# Substitutions in a minibinder against a helix-turn-helix protein

The starting design was a 94-residue minibinder that laid its helices 2, 3 and 4 against a helix-turn-helix domain containing protein from Planococcaceae. All structures and binding changes described here were computed from modelled interfaces, not measured.

Target: MNYFLFEADDHDLNLIFSEEELEVFRELWSENISVRGIAEKMSRKTSEVALLVFDHAERGLIKQRDRSLHRL

Starting design: SKEDEIEAILEQVAQLIDDPEMRKEFRALVKAFVKQLRKGKGVSKEELKRQGRALVMAGLGLANEEDFKTGVLSPESQAKYDKYAKLVEALLAQ

Modelled complex:
Amino acid sequence: MNYFLFEADDHDLNLIFSEEELEVFRELWSENISVRGIAEKMSRKTSEVALLVFDHAERGLIKQRDRSLHRL
Amino acid sequence: SKEDEIEAILEQVAQLIDDPEMRKEFRALVKAFVKQLRKGKGVSKEELKRQGRALVMAGLGLANEEDFKTGVLSPESQAKYDKYAKLVEALLAQ
């Protein structure tokens, strides 16, 4: 099942994530790896991962690693 | 238009990003978001506001990567977030 950050029909961006990609993302996030580091490991743009982080945090799909998710 | 105003606000966030590659990547996200707004598809206003807030936050995080270690903004970055997110949300609410 694919996850969409928001609808884009533009070939310049890949805002669709597979379940396997999201599992990797959540593991790397839980290991306190930087957003840039996560992007490198996932072969994704840093901007795409940054957006994923804050989209997931806003939806309660990931936890803040040191702080409450209510402080974005 | 409100879409043009939203794009202008998000460009102000883009200009905070010193790394030209990250700034270019962020501008691509802004373009995609604004394109979604212009299409007027059946995305709820609440979802658009959430996407707008996430986009402002992502831009600020690209501008200061140390803030992203914990997923929490510095006080300076938090003040910028409050400013830009309020403007974007207000325009999306129109």
């Amino acid at each position: 099942m694919n996850y969409f950050l928001f609808e884009a029909d533009d070939h310049d961006l890949n805002l669709i994530f597979s379940e396997e990609e999201l599992e990797v993302f959540r593991e790397l996030w839980s290991e306190n790896i930087s957003v840039r580091g996560i992007a490198e490991k996932m072969s994704r743009k840093t901007s795409e991962v940054a957006l994923l982080v804050f989209d997931h945090a806003e939806r309660g799909l990931i936890k803040q690693r040191d702080r409450s998710l209510h402080r974005l | 238009s409100k879409e043009d105003e939203i794009e202008a606000i998000l460009e102000q966030v883009a200009q905070l990003i010193d790394d030209p590659e990250m700034r270019k990547e962020f501008r691509a996200l802004v373009k995609a978001f604004v394109k979604q707004l212009r299409k007027g598809k059946g995305v709820s206003k609440e979802e658009l506001k959430r996407q707008g807030r996430a986009l402002v936050m992502a831009g600020l995080g690209l501008a200061n990567e140390e803030d992203f270690k914990t997923g929490v903004l510095s006080p300076e970055s938090q003040a910028k977030y409050d400013k830009y997110a309020k403007l974007v949300e207000a325009l999306l609410a129109q």

On binder helix 2, E25 hydrogen-bonded to target S47, while L29 and F33 rested on target L51 and F6, respectively. Helix 3 crossed the target's A50 to R59 stretch. Helix 4 set F68 against target V35, A50 and F54 and made backbone hydrogen bonds to target R65.

## Round 1: E25T

With E25T in helix 2, the design was predicted to bind worse. Glutamate had touched target K45 and hydrogen-bonded to both the side chain and backbone of S47. Threonine may be too short to do this, though the variant could not be placed reliably on the target.

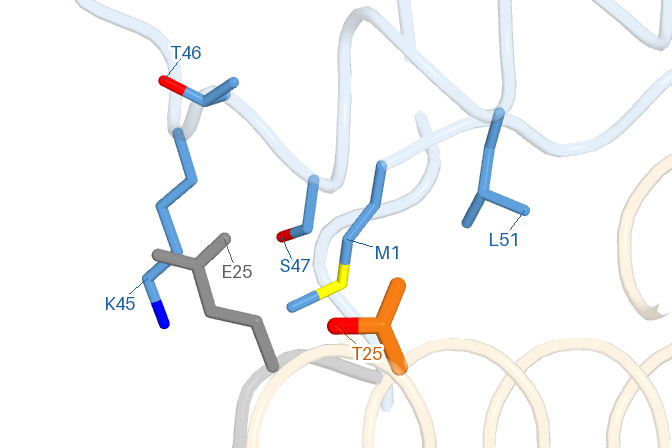
E25T near target K45, T46 and S47, with the old side chain gray, the new one orange and target residues blue. Dashes in these pictures mark polar contacts in a single prediction; the discussion ignores those that don't recur across predictions.

## Round 2: F33Q

F33Q, also in helix 2, left predicted binding about the same. Glutamine only grazed target F6, where the ring had packed, but binder Q36 and R50 gained nearby contacts that may have compensated.

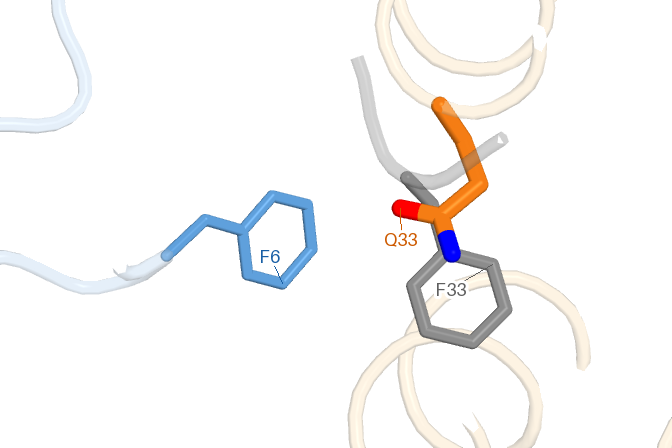
F33Q beside target F6.

## Round 3: E25L+G71L

Pairing E25L with the loop substitution G71L gave a design predicted to bind worse. No reliable bound arrangement emerged. Leucine cannot make glutamate's hydrogen bonds to target S47, and it adds bulk where glycine had skimmed target W29 and F54, so either substitution could be responsible.

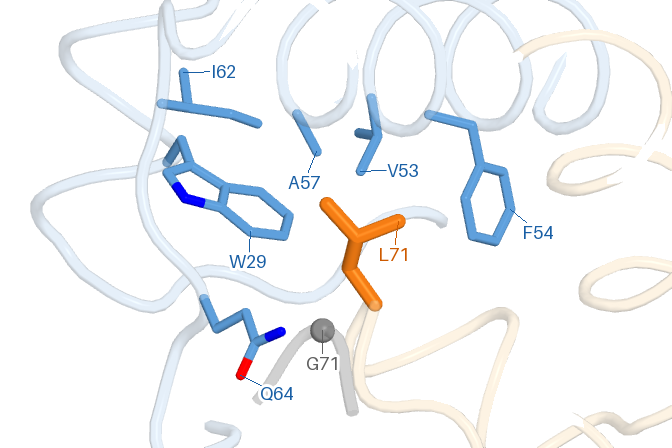
G71L among target W29, F54 and Q64.

## Round 4: K35N

The helix 2 variant K35N was predicted to bind much like the start. Lysine had only brushed target D9, so little was lost when asparagine made no lasting contact.

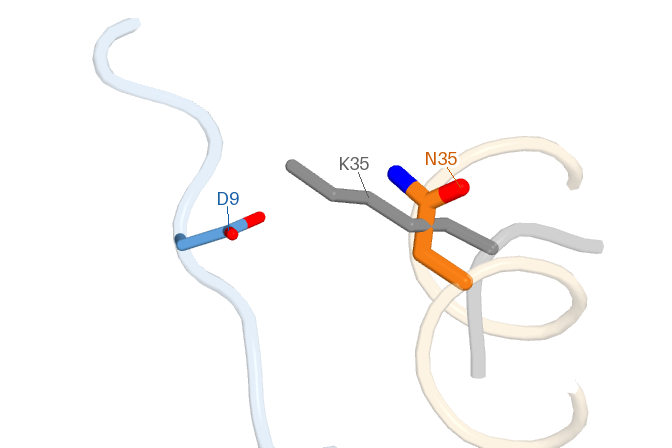
K35N near target D9.

## Round 5: M22L

M22L in helix 2 made no clear difference to predicted binding. Leucine kept methionine's contact with target T46 but not with R36, suggesting that the latter was dispensable. The start remained the best design so far.

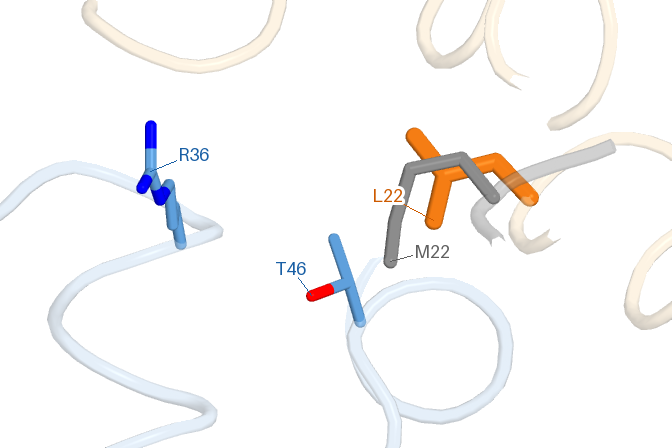
M22L with target R36 and T46.

## Round 6: K69D

K69D in helix 4 was predicted to bind better and was carried forward. Aspartate kept the backbone hydrogen bond to target R65, settled against S34 and hydrogen-bonded to the V35 backbone. Removing a positive charge from this arginine-rich part of the target plausibly helped.

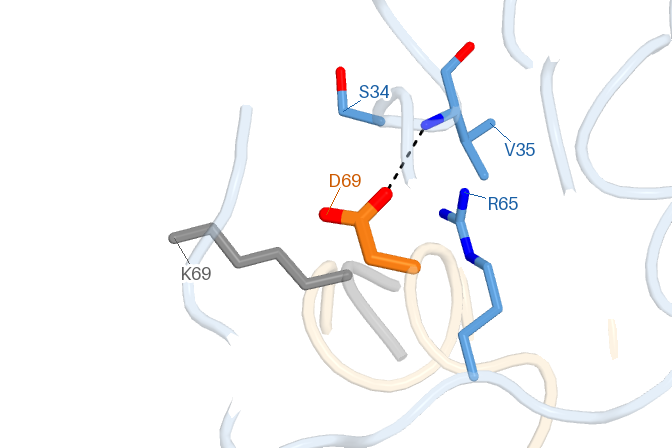
K69D with target S34, V35 and R65.

## Round 7: E66Q

Adding E66Q in helix 4 left predicted binding level with the best design so far. A salt bridge to target R67 became a hydrogen bond with packing, apparently a fair exchange.

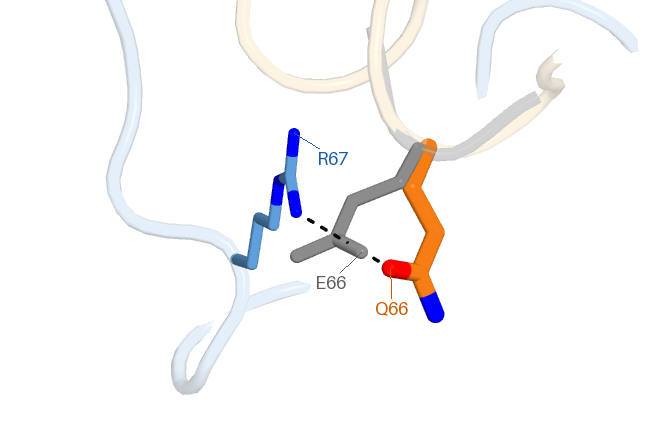
E66Q beside target R67.

## Round 8: D69Q

The D69Q variant was predicted to bind about equally well. Glutamine preserved aspartate's hydrogen bonds and also leaned on target V35 and H70, so a negative charge here seemed unnecessary.

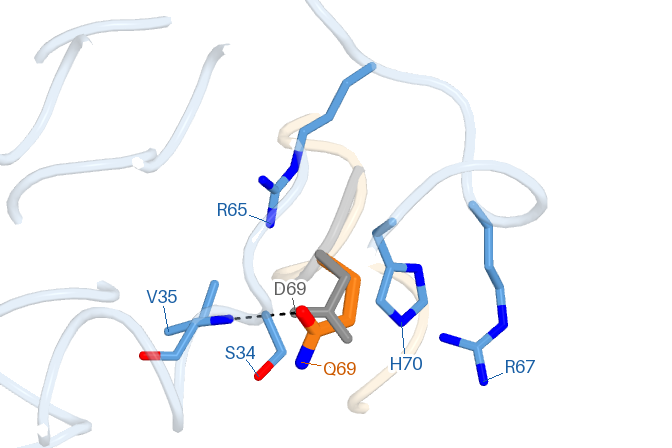
D69Q among target S34, V35, R65 and H70.

## Round 9: E25Q

Predicted binding held steady with E25Q. Glutamine retained the contact with target K45 and the hydrogen bonds to S47. Set beside threonine and leucine, this suggests that reach and a polar tip mattered more than charge.

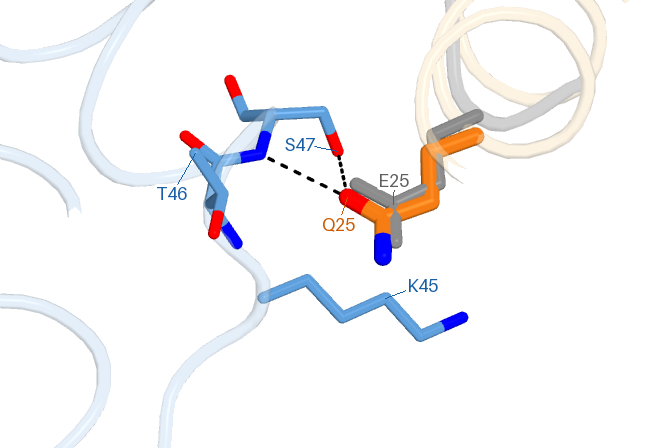
E25Q with target K45, T46 and S47.

## Round 10: D19E+K35F

Together, D19E in a loop and K35F in helix 2 had little effect on predicted binding. The longer acid still formed a salt bridge with target R36. Phenylalanine lay against target D9 without the salt bridge that lysine made in the best design so far, at no evident net cost.

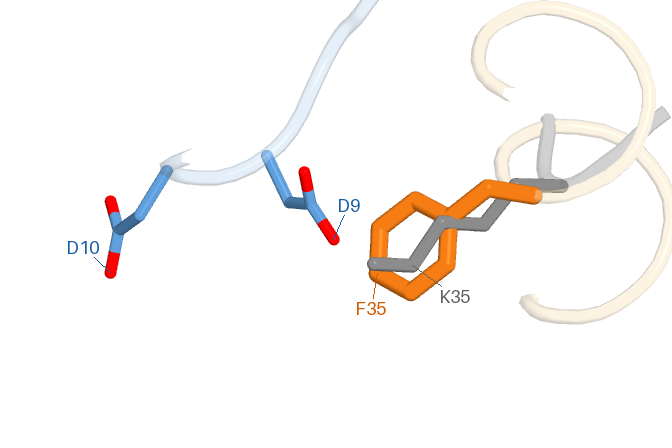
K35F near target D9 and D10.

## Round 11: L55Y+V72L

The design combining L55Y in helix 3 with the loop substitution V72L was predicted to bind worse. Tyrosine still met target F6 and L51, but binder F33 and Q36 lost contacts with target F6 and E7, perhaps through crowding. Binder position 72 also let go of target Q64, so neither substitution can be singled out.

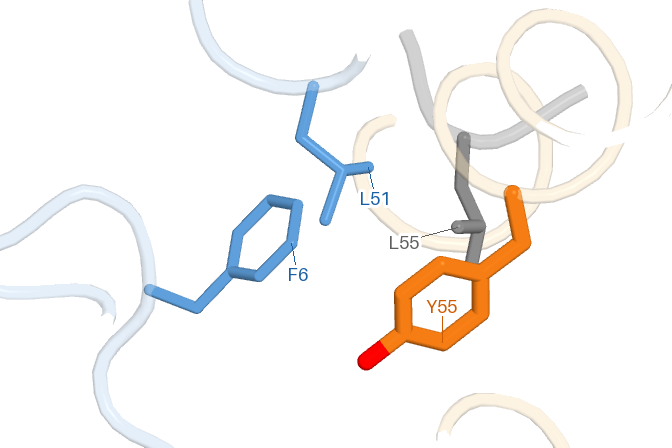
L55Y with target F6 and L51.

## Round 12: D69I

With D69I, predicted binding was essentially unchanged. Isoleucine gave up target S34 and the V35 hydrogen bond, kept the backbone bond to R65 and touched R67. Since aspartate, glutamine and isoleucine fared alike, the earlier gain probably owed most to removing lysine.

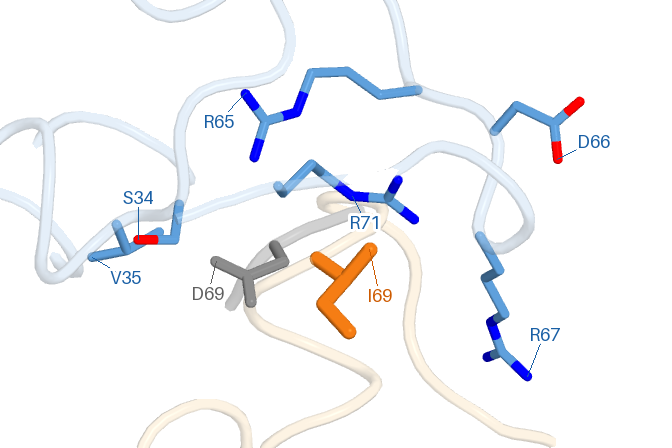
D69I among target S34, V35, R65 and R67.

## Round 13: Q36S

Q36S in helix 2 was predicted to bind neither better nor worse. The shorter serine lost glutamine's hydrogen bond to the target E7 backbone. A new salt bridge between binder R50 and target D55 may have offset this.

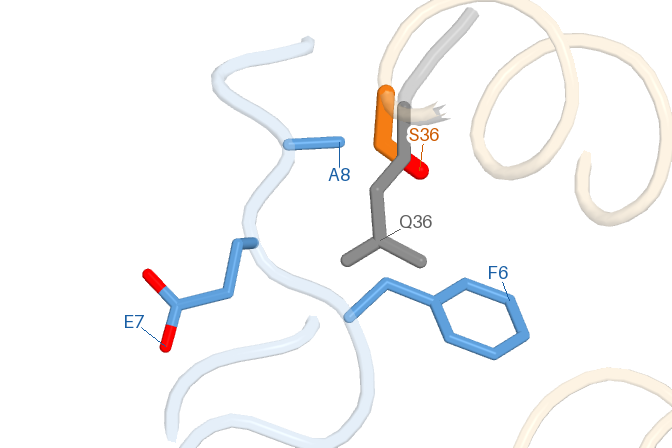
Q36S near target F6, E7 and A8.

## Round 14: D69N+T70S

The helix 4 pair D69N+T70S was predicted to bind better and became the best design so far. Asparagine kept aspartate's contacts and added packing and a backbone hydrogen bond with target H70. Serine kept threonine's contacts and added a hydrogen bond to target R67, while binder R50 paired with target D55. The richer polar network may explain the gain, but neither substitution was tested alone.

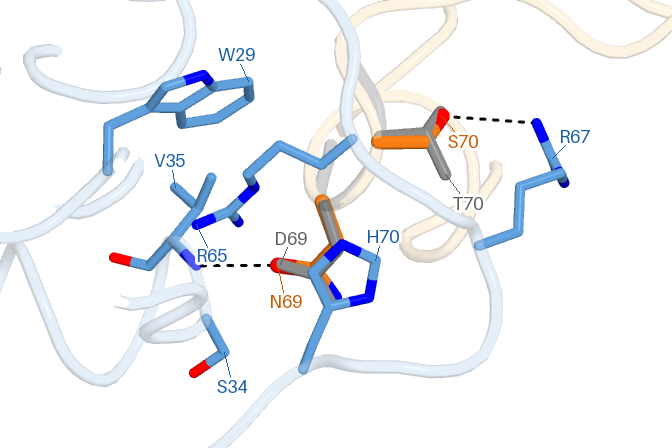
D69N+T70S with target S34, V35, R65, R67 and H70.

## Round 15: F33Y+S70D

With F33Y+S70D, spanning helices 2 and 4, the design was predicted to bind worse. Tyrosine stayed on target F6, and aspartate replaced serine's hydrogen bond to target R67 with a salt bridge. Binder V72 lost its backbone bond to that arginine, but the contacts do not clearly explain the decline.

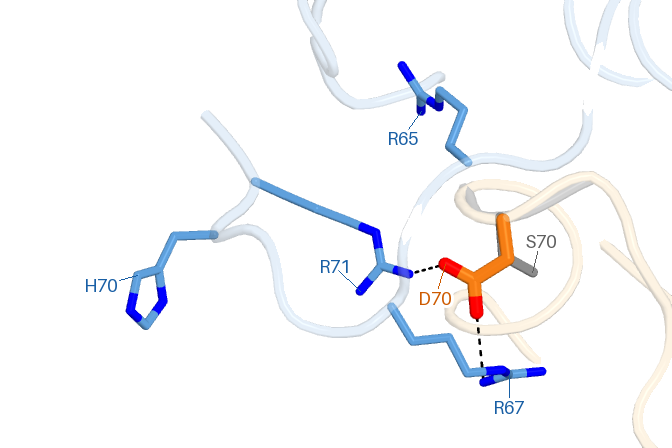
S70D among target R65, R67, H70 and R71.

## Round 16: L55W+N69I

L55W+N69I, in helices 3 and 4, was predicted to bind far worse. Tryptophan remained on target F6, while isoleucine lost target S34 and the hydrogen bonds to V35 and H70. Farther away, binder D19 lost its salt bridge to target R36, and binder E25 its bond to the target S47 backbone. Isoleucine had been tolerated earlier, which points toward the bulky tryptophan shifting the interface, although the pair leaves this uncertain.

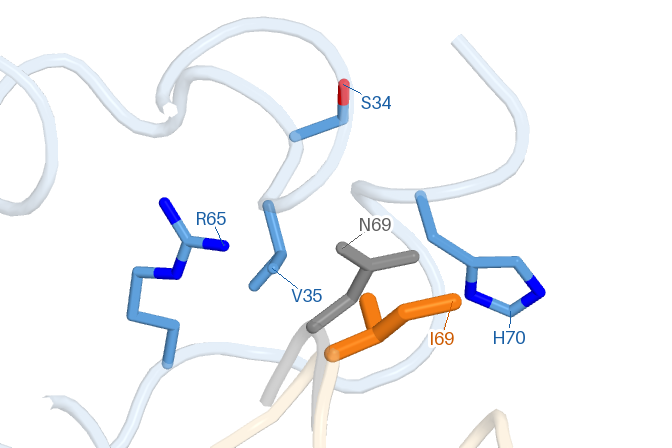
N69I with target S34, V35, R65 and H70.

## Round 17: S74D

The loop substitution S74D left predicted binding about where it was. Both side chains sat at the fringe of target R67, and the added charge formed no salt bridge.

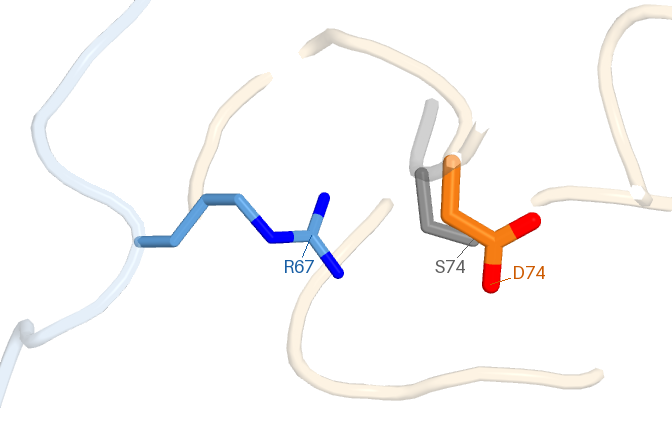
S74D near target R67.

## Round 18: F68L

With F68L in helix 4, the design was predicted to bind far better, and the substitution was kept. Phenylalanine had lain against target V35, T46 and F54, whereas leucine sat on V35 and A50. Binder N69 gained a backbone hydrogen bond to target R71, and binder R50 reached target E58. The smaller hydrophobic side chain probably fitted this patch more comfortably, letting its neighbours settle.

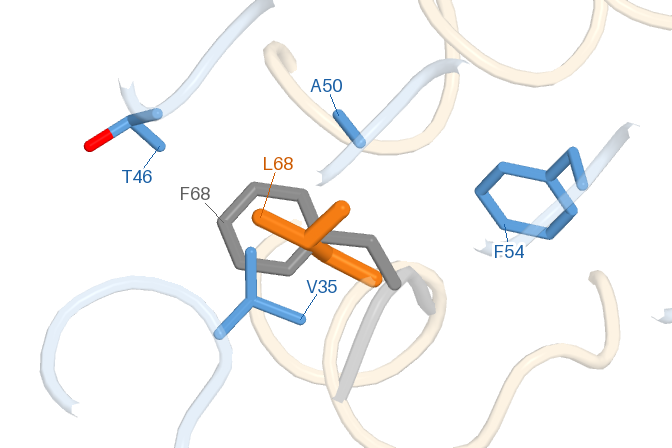
F68L among target V35, T46, A50 and F54.

## The final design

The best design overall carried F68L+K69N+T70S relative to the start and was predicted to bind far better than it.

Final design: SKEDEIEAILEQVAQLIDDPEMRKEFRALVKAFVKQLRKGKGVSKEELKRQGRALVMAGLGLANEEDLNSGVLSPESQAKYDKYAKLVEALLAQ

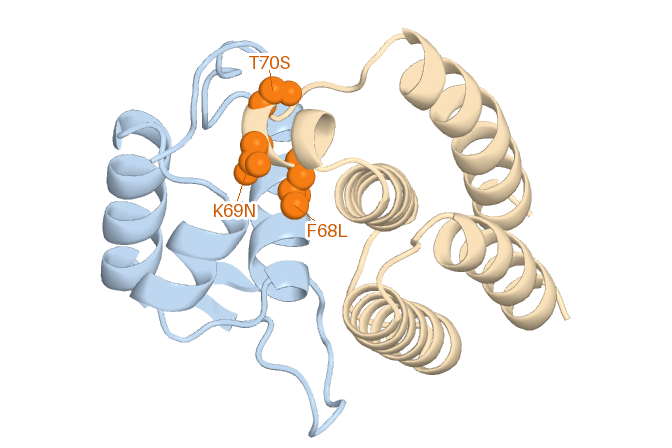
The final complex, with the target pale blue, the binder pale orange and side chains that differ from the start as orange spheres.

## What this target wants from a binder

The predictions favored a hydrophobic centre, with binder L29, L55, M57, A58 and L62 covering target F6, A50, L51 and F54. Salt bridges surrounded it: binder E47, R50 and R53 met target R59, D55 and E58, and the acids of helix 4 met target R36 and R67.

The predicted gains came from substitutions in helix 4. Leucine was strongly preferred to phenylalanine at binder position 68. Position 69 accepted several replacements for lysine, and did best as asparagine paired with serine at 70. In helix 2, position 25 favored a long polar side chain, glutamate or glutamine, able to hydrogen-bond to target S47.

The predictions disfavored threonine at binder position 25 and lysine at 69. Large aromatics at 55, E25L+G71L and F33Y+S70D also look best avoided, though that evidence came only from paired substitutions.